Q: I want to learn what makes a small binder better against one particular target, taking changes one at a time. The target is the ribosomal silencing factor RsfS, from bacteria.
Target sequence: MQTLTKLTSSKALMEFIEHFLDSKKAKDIVSINLEGKSAMADYLVIATGTSQRQVASMAELLREELKKKGIRNIHIEGLPQGDWVLVDAGDVIIHLFRHEIRSYYNLEKMWGMEHLEKNPKATRF
The binder is a 65-residue miniprotein, two helices joined by a short loop.
Starting binder: GMTIEEKLEQVRENMEFLEEKKERLEEKMEDADGEDYKALKRLYEIVEWELEVLEKYEEKLEAMQ

Structure prediction before any mutation:
């Protein structure tokens, strides 16, 4: 009934990642839509773990779950330390932080400022 | 709320963390080949892109002083 190939849209992938991280008790999960603002990815997902071990575990388990769903090019930086882990899932980039570092890093505010830039007006005279 | 000076300090510290991550990736790329190199290069490009975002944010904050 369920098809493992339904993670073919970037939004579906982002939502799966959010639900996965929530199921692993990640805190402060934030998703930022980058469509139209960056060619690097469609979404940025940011979340916090309560320990280096939880951060490292979530990253490894996420990679395995995405592999089961047919997404094979998952690359990770920041293991085995688990202080700040960057996960490249193609259309979605994930940042996982140990909570002591999350408050120090305000990526969502900085991307929020990028979203405050107005679209060029197409005003005709 | 944070003052503009406090925001500048924070963004500069974030840029420093990203520069350190970039340096570690460069070191790993020196010993990598094939698919490992491609994966590391992509991660490096992500870090560079985020540094560009932070640089733009820094510029806007500086203009607000």
């Amino acid at each position: 009934m369920q098809t493992l190939t339904k993670l073919t849209s970037s939004k579906a992938l982002m939502e799966f990642i959010e639900h996965f991280l929530d199921s692993k008790k990640a805190k402060d999960i934030v998703s930022i839509n980058l469509e139209g603002k960056s060619a690097m990815a469609d979404y940025l997902v940011i979340a916090t773990g309560t320990s280096q071990r939880q951060v490292a575990s979530m990253a490894e388990l996420l990679r395995e779950e995405l592999k089961k769903k047919g997404i094979r090019n998952i690359h990770i930086e920041g293991l085995p330390q688990g202080d700040w882990v960057l996960v490249d899932a193609g259309d979605v980039i994930i940042h996982l932080f140990r909570h002591e570092i999350r408050s120090y890093y305000n990526l969502e505010k900085m991307w929020g400022m990028e979203h405050l830039e107005k679209n060029p007006k197409a005003t005709r005279f | 709320g944070m003052t503009i000076e406090e925001k500048l300090e924070q963004v500069r510290e974030n840029m420093e963390f990203l520069e350190e991550k970039k340096e570690r990736l460069e070191e790993k790329m020196e010993d990598a080949d094939g698919e490992d190199y491609k994966a590391l290069k992509r991660l490096y490009e992500i870090v560079e892109w985020e540094l560009e975002v932070l640089e733009k944010y820094e510029e806007k904050l500086e203009a607000m002083q």
What does the site look like?

A: RsfS is known for binding the large ribosomal subunit and keeping the two subunits apart. The site here is mixed. Target strands supply greasy L86 and I93, aromatic W84, acidic E77 and D88, and the histidines H75 and H95. Beside them lie M40 in a loop, Y104 and M110 in a helix, and the loop residues Y105, N106 and M113. The binder's helix 1 runs along W84, E77 and the Y104 to N106 stretch. Its helix 2 covers M40, H75, L86, D88 and I93, then reaches M110 and M113. Every structure and every gain, loss or tie discussed here is a computed estimate; none has been measured.

Q: Start with R42K/I46Q, both in helix 2. R42 forms a salt bridge with target D88 and H-bonds to the backbone of M40 and G90. I46 sits against M40, L86, D88 and I93. Does the variant retain, exceed or fall short of the working design's predicted binding?

A: It falls short, by a plain margin in the prediction, so the starting binder remains the working design. The model gives no placement of K42 or Q46 worth trusting. A likely reason is that Q46 puts a polar side chain where a greasy one sat, but the round can't separate the two substitutions.

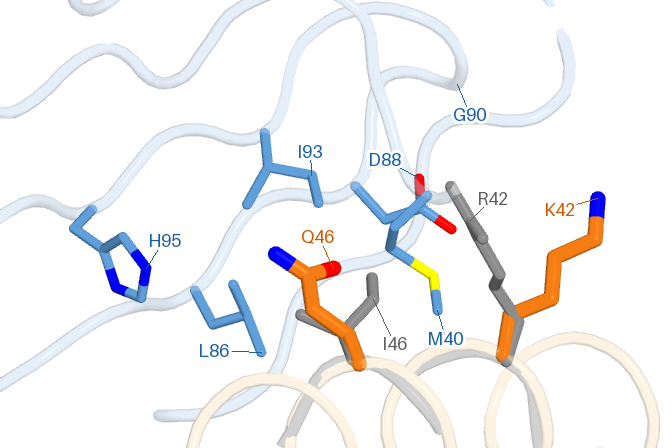
Close-up of R42K/I46Q laid onto the earlier design's pose, with old side chains gray, new ones orange and target residues, including M40, D88 and I93, blue. Here and below, any dashes link polar atoms that lie close in one sampled model; only those that persist from model to model count as bonds in the text.

Q: Next, L18V/V47T. L18 in helix 1 rests on target W84, and V47 in helix 2 only grazes L86. If this variant were built, would it beat the working design?

A: Probably not; the two are predicted to come out even, and the substitutions are not carried forward. V18 still meets W84 and also touches Y105, T47 still grazes L86, and Q10 loses its packing on N106. Both changes are small in size, which may be why little shifts.

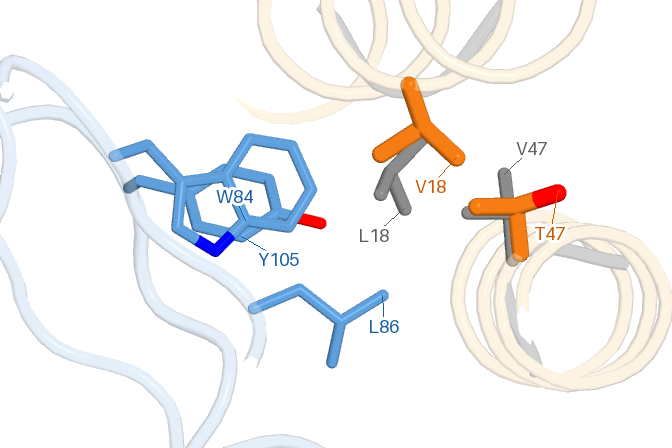
Close-up of L18V/V47T, with target residues W84, L86 and Y105.

Q: I46L, then, on its own. I46 is the helix 2 residue set among target M40, L86, D88 and I93. How does the variant stack up against the working design?

A: Behind it, plainly, in the predicted ranking, so I46 stays. The model can't place L46 with any confidence, so its contacts can't explain the drop. Leucine is as greasy as isoleucine but branches differently, so perhaps shape matters here as well as greasiness.

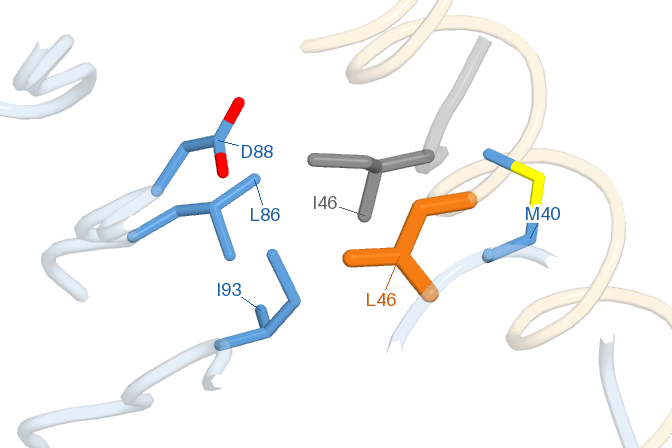
Close-up of I46L, with target residues M40, L86, D88 and I93.

Q: L25Y/K28Y changes two helix 1 residues that both meet target E77: L25 packs against it and K28 forms a salt bridge with it. I'm worried this might wreck binding. Should I be?

A: Yes, binding is predicted to worsen by a large margin, and the working design is unchanged. Neither tyrosine gets a dependable position. One plausible cause is that K28Y removes a positive charge facing acidic E77, though L25Y could be just as much to blame.

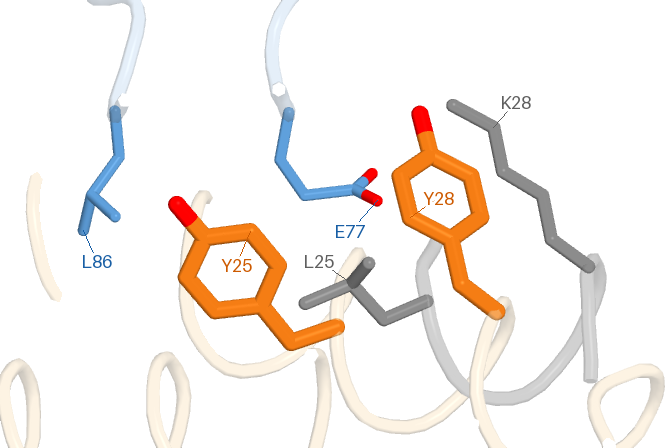
Close-up of L25Y/K28Y, with target residues E77 and L86.

Q: I'm deciding whether to order K21R. K21 in helix 1 packs on target E77 and W84 and H-bonds to the backbone of W84. Does the variant bind better or worse than the working design?

A: Better, and by a large predicted margin, so K21R is carried forward. R21 keeps the H-bond to W84's backbone and the packing on E77, but no longer packs on W84, while F17 loses its touch on Y104. The contact list is no richer, so it doesn't explain the gain. Arginine does keep the positive charge beside E77 and spreads it over a larger group, which may help.

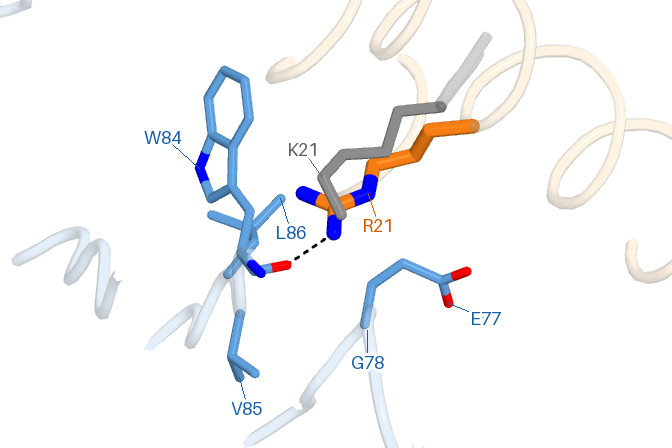
Close-up of K21R, with target residues E77, G78, W84, V85 and L86.

Q: E13R reverses a charge in helix 1. In the working design, E13 has no lasting contact with the target. Does the variant retain, exceed or fall short of that design's binding?

A: It falls short, plainly, in the prediction, and E13 stays for now. R13 makes no lasting contact either. The one reported change is elsewhere, where R42 now packs on M40. Nothing in the contacts accounts for the loss.

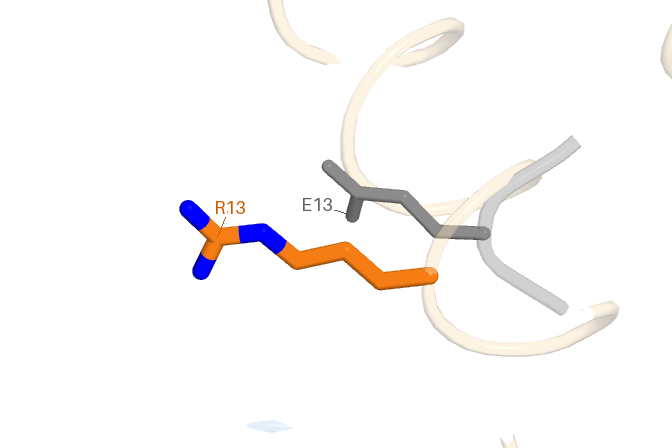
Close-up of E13R, where no target residue is close enough to be drawn.

Q: F17I/E48Q. F17 in helix 1 packs on target W84, while E48 in helix 2 has no lasting contact. Suppose it were built: would it beat the working design?

A: Probably not; it is predicted to fall far short, and neither substitution is kept. I17 still meets W84, Q48 still touches nothing for long, and L43 gains packing on E77. Isoleucine is smaller than phenylalanine and not aromatic, so a poorer match to W84 is a fair guess, with E48Q's share unknown.

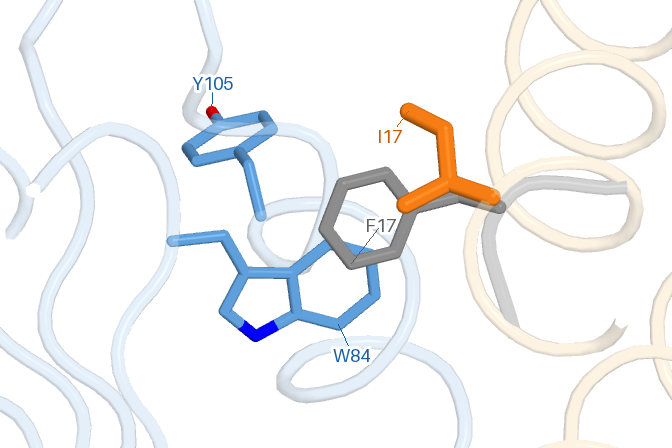
Close-up of F17I, with target residues W84 and Y105.

Q: A39M/R42K, in helix 2. A39 packs on target H75, and R42 has its salt bridge with D88 plus H-bonds to the backbone of M40 and G90. Where does the variant stand against the working design?

A: Well behind it, by prediction, so A39 and R42 remain. Neither M39 nor K42 settles into a reliable position. Methionine is much bulkier than alanine and may crowd the spot beside H75, but R42K came along with it, so the blame can't be divided.

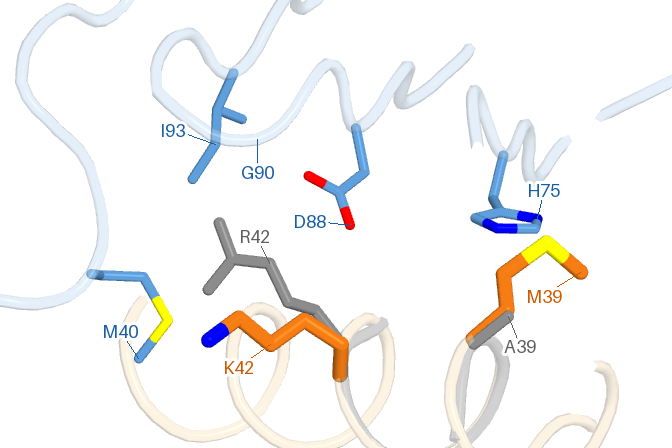
Close-up of A39M/R42K laid onto the earlier design's pose, with target residues M40, H75, D88, G90 and I93.

Q: N14G puts a glycine in the middle of helix 1. N14 lightly brushes target W84 and N106. Glycine usually loosens helices, so I'm worried about binding. Should I be?

A: No, the substitution is predicted to enhance binding by a plain margin, and N14G joins the working design. G14 only brushes W84, and the touch on N106 is gone. Contacts don't explain the gain; one possibility is that a residue with no side chain simply relieves a tight spot.

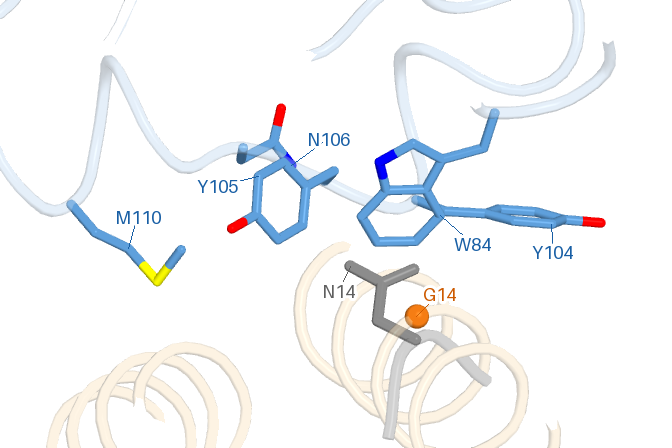
Close-up of N14G, with target residues W84, Y104, Y105, N106 and M110.

Q: I might order V53H. V53 in helix 2 packs on target M110 and W111. Would the variant bind better or worse than the working design?

A: Worse; predicted binding drops plainly, and V53 stays. H53 still packs on both M110 and W111, so no contact is lost outright. Histidine is more polar than valine, which probably suits the neighborhood of greasy M110 less well.

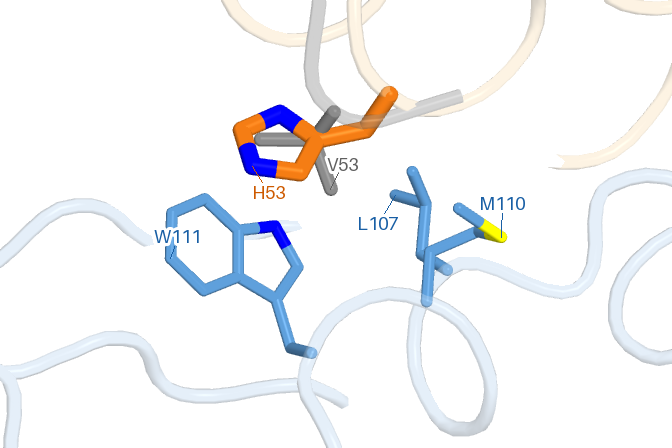
Close-up of V53H, with target residues L107, M110 and W111.

Q: E13R again, now joined with V47S. In the current working design, E13 just touches target Y104 and V47 just touches L86. Does the pair retain, exceed or fall short of its binding?

A: It exceeds it, by a plain predicted margin, and both substitutions are carried forward. R13 and S47 make the same light touches as the residues they replace, so the contacts are silent on why. E13R lost when tried alone, but on a design that still had N14, so neither partner can be given the credit.

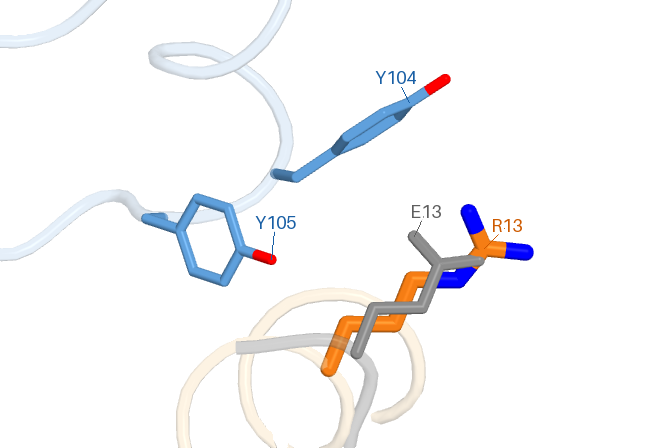
Close-up of E13R, with target residues Y104 and Y105.

Q: E50D/K60M, both in helix 2. E50 H-bonds to target H95 and packs on it, while K60 hardly reaches M113. If this were built, would it beat the working design?

A: Most likely, yes; the prediction is a plain improvement, and both substitutions are kept. D50 H-bonds to H95 and also to Y105, which it now packs on. M60 packs on M113, a greasy side chain meeting another. Either change could be helping, and this round doesn't isolate them.

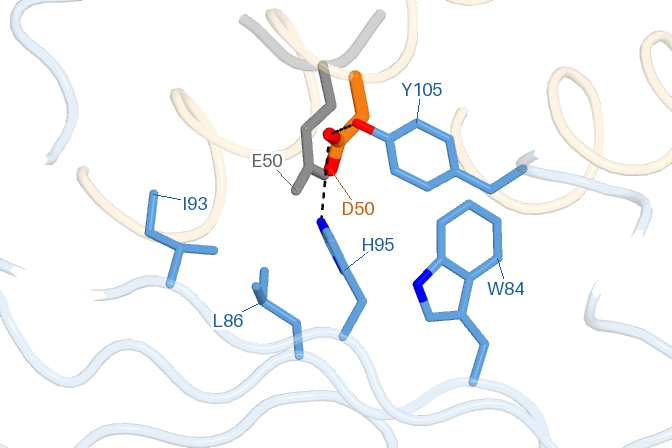
Close-up of E50D, with target residues W84, L86, I93, H95 and Y105.

Q: F17K. F17 now packs on target D83 as well as W84. How does swapping the aromatic ring for a charged chain compare with the working design?

A: It ranks plainly behind in the predictions, so F17 stays. K17 still packs on W84. R21 gains packing on W84 and R24 gains a salt bridge with E77, but W49 loses L44, and D50 loses both its H-bond to Y105 and its packing there. Lysine lacks the aromatic surface that phenylalanine offers W84, a likely part of the cost.

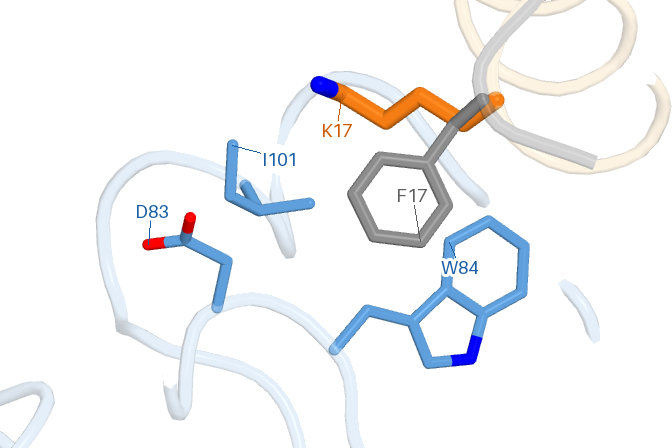
Close-up of F17K, with target residues D83, W84 and I101.

Q: K56L, in helix 2. K56 has no lasting contact with the target. I'm worried a greasy residue there might hurt binding. Should I be?

A: No, it seems to leave binding alone: the variant is predicted to be about level, and it isn't carried forward. L56 picks up packing on N119. That is a greasy side chain against a polar one, so it is no surprise if the contact earns little.

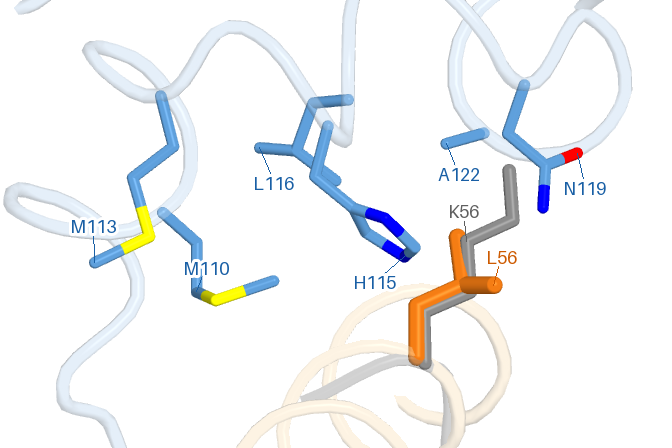
Close-up of K56L, with target residues M110, M113, H115, L116, N119 and A122.

Q: L25M/L43F is another I could order. L25 in helix 1 packs on target E77, and L43 in helix 2 packs on H75 and L86. Better or worse than the working design?

A: Worse, with a large predicted drop, so both leucines stay. M25 still packs on E77. F43 reaches H75, I76, E77, L86 and D88, more of the target than L43 did, yet the variant loses. Phenylalanine may be too big for that spot, though L25M could also contribute.

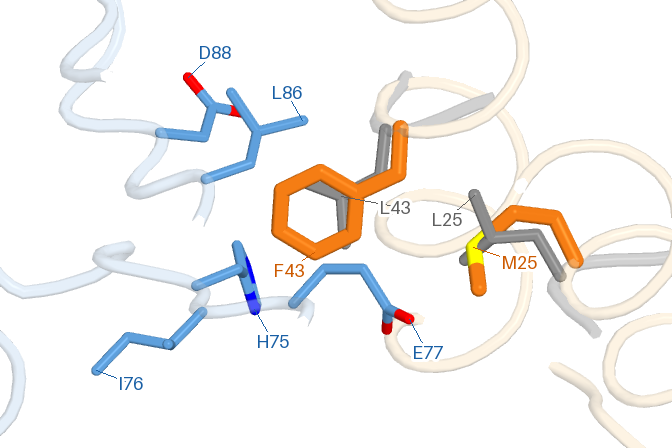
Close-up of L25M/L43F, with target residues H75, I76, E77, L86 and D88.

Q: D50N, a change of very similar size. D50 H-bonds to target H95 and Y105 and packs on Y105. Does the variant retain, exceed or fall short of the working design's binding?

A: It falls far short in the prediction, and D50 stays. N50 keeps the H-bond to H95 and the packing on Y105 but loses the H-bond to Y105. With size nearly constant, the loss of the negative charge, and of that H-bond, is the likeliest reason.

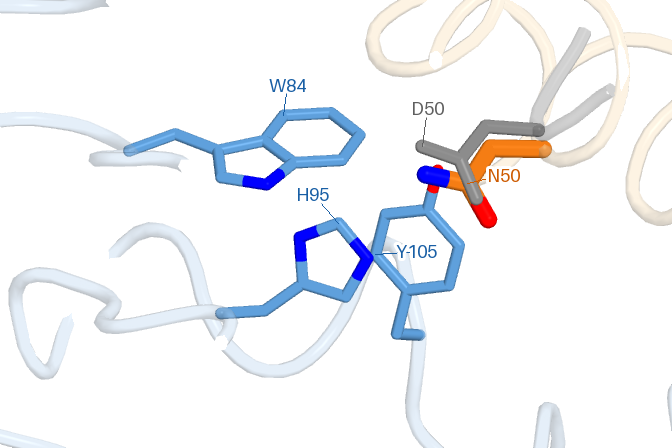
Close-up of D50N, with target residues W84, H95 and Y105.

Q: L43E/D50M. L43 packs on target H75 and L86; D50 has its H-bonds to H95 and Y105. Assuming this variant were built, would it win?

A: Probably not; it is predicted to fall far short, and the working design holds. Neither new side chain is placed dependably. The pair puts a charge where a greasy residue met L86 and a greasy residue where a charge met H95, and either swap could plausibly hurt.

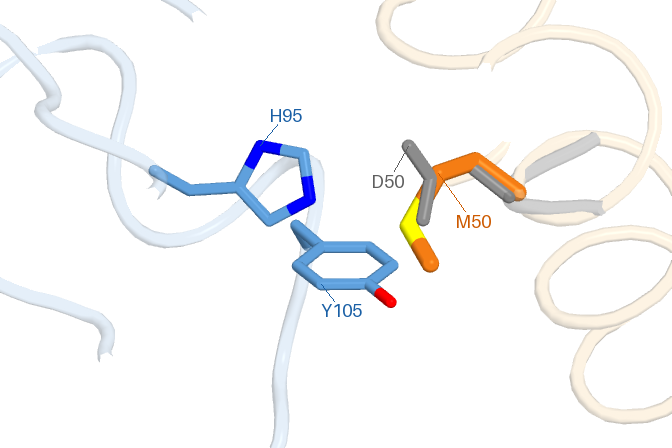
Close-up of D50M laid onto the earlier design's pose, with target residues H95 and Y105.

Q: S47R gives helix 2 a long, positive side chain. S47 barely reaches target L86. How does the variant stack up on binding?

A: Plainly behind the working design, by prediction, so S47 stays. R47 does form a salt bridge with E77, H-bonds to the backbone of E77 and W84, and packs on L86. R21 also gains a salt bridge with E77, L43 packs on E77, and D50 packs on W84. Meanwhile Q10 loses its H-bond to S103 and its packing there, and R13 loses Y104. Perhaps the large side chain wins its contacts at the expense of helix 1's.

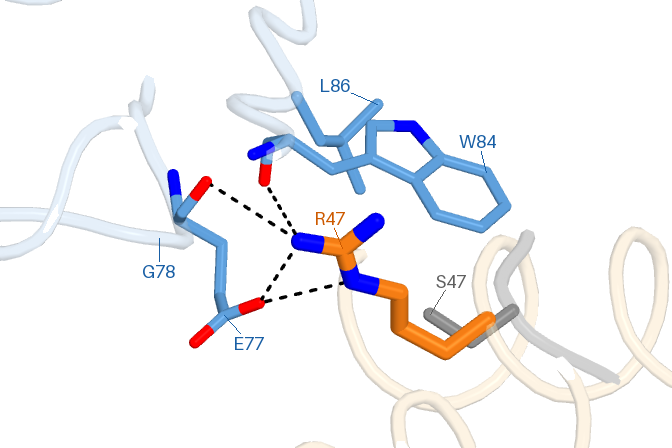
Close-up of S47R, with target residues E77, G78, W84 and L86.

Q: G14V/S47L. G14 lightly touches target W84 and Y104, and S47 lightly touches L86. I'm worried that adding bulk at both positions might wreck binding. Should I be?

A: Yes, binding is predicted to worsen by a large margin, and neither substitution is adopted. V14 packs on W84 and L47 on L86; R21 gains a salt bridge with E77 and L43 packs on E77. Again Q10 loses S103 and R13 loses Y104. Too much bulk is a reasonable suspicion, but the round doesn't say at which position.

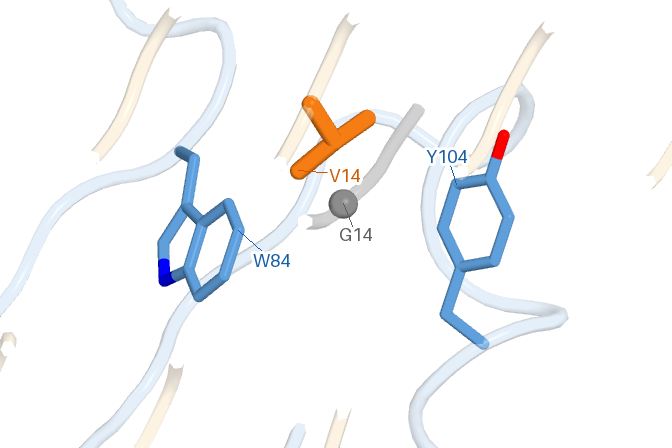
Close-up of G14V, with target residues W84 and Y104.

Q: So which design leads overall, and how does it differ from the start?

A: The one carrying E13R, N14G, K21R, V47S, E50D and K60M. It is predicted to bind far better than the starting binder, and its modelled interface is a confident one.
Final binder: GMTIEEKLEQVRRGMEFLEERKERLEEKMEDADGEDYKALKRLYEISEWDLEVLEKYEEMLEAMQ

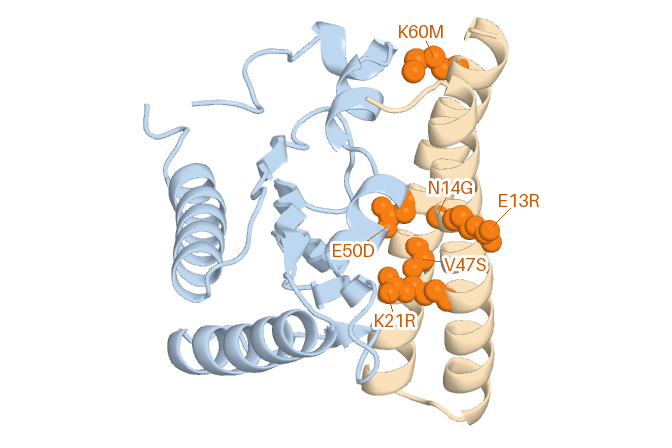
The whole final complex, target pale blue and binder pale orange, with the side chains that differ from the start shown as orange spheres.

Q: What, then, does this target want from a binder?

A: In helix 1, the predictions favor an aromatic residue at 17 against target W84, since isoleucine (in a pair) and lysine both lose there. They favor arginine at 21, beside E77, the clearest single gain. L25 and K28 also meet E77 and are best left alone, though their replacements were only tried in pairs. Glycine at 14 helps by itself, and valine there sits in a losing pair. Arginine at 13 is uncertain, losing alone and winning alongside V47S.

In helix 2, keep isoleucine at 46, among M40, L86 and I93; even leucine loses. Keep leucine at 43 and alanine at 39, and arginine at 42 for D88, with the caution that these were tested only in pairs. Position 47 seems to want something small: arginine loses there, and leucine sits in a losing pair. Position 50 wants the negative charge of aspartate near H95 and Y105, because asparagine loses badly. Valine at 53 suits M110 better than histidine does. Methionine at 60 meets M113 and looks favorable, but it arrived together with E50D. Position 56 appears tolerant.

What to avoid is polar or charged residues in the greasy spots, and bulk added just to touch more of the target. F43 and R47 both gain contacts, and both variants are predicted to bind worse.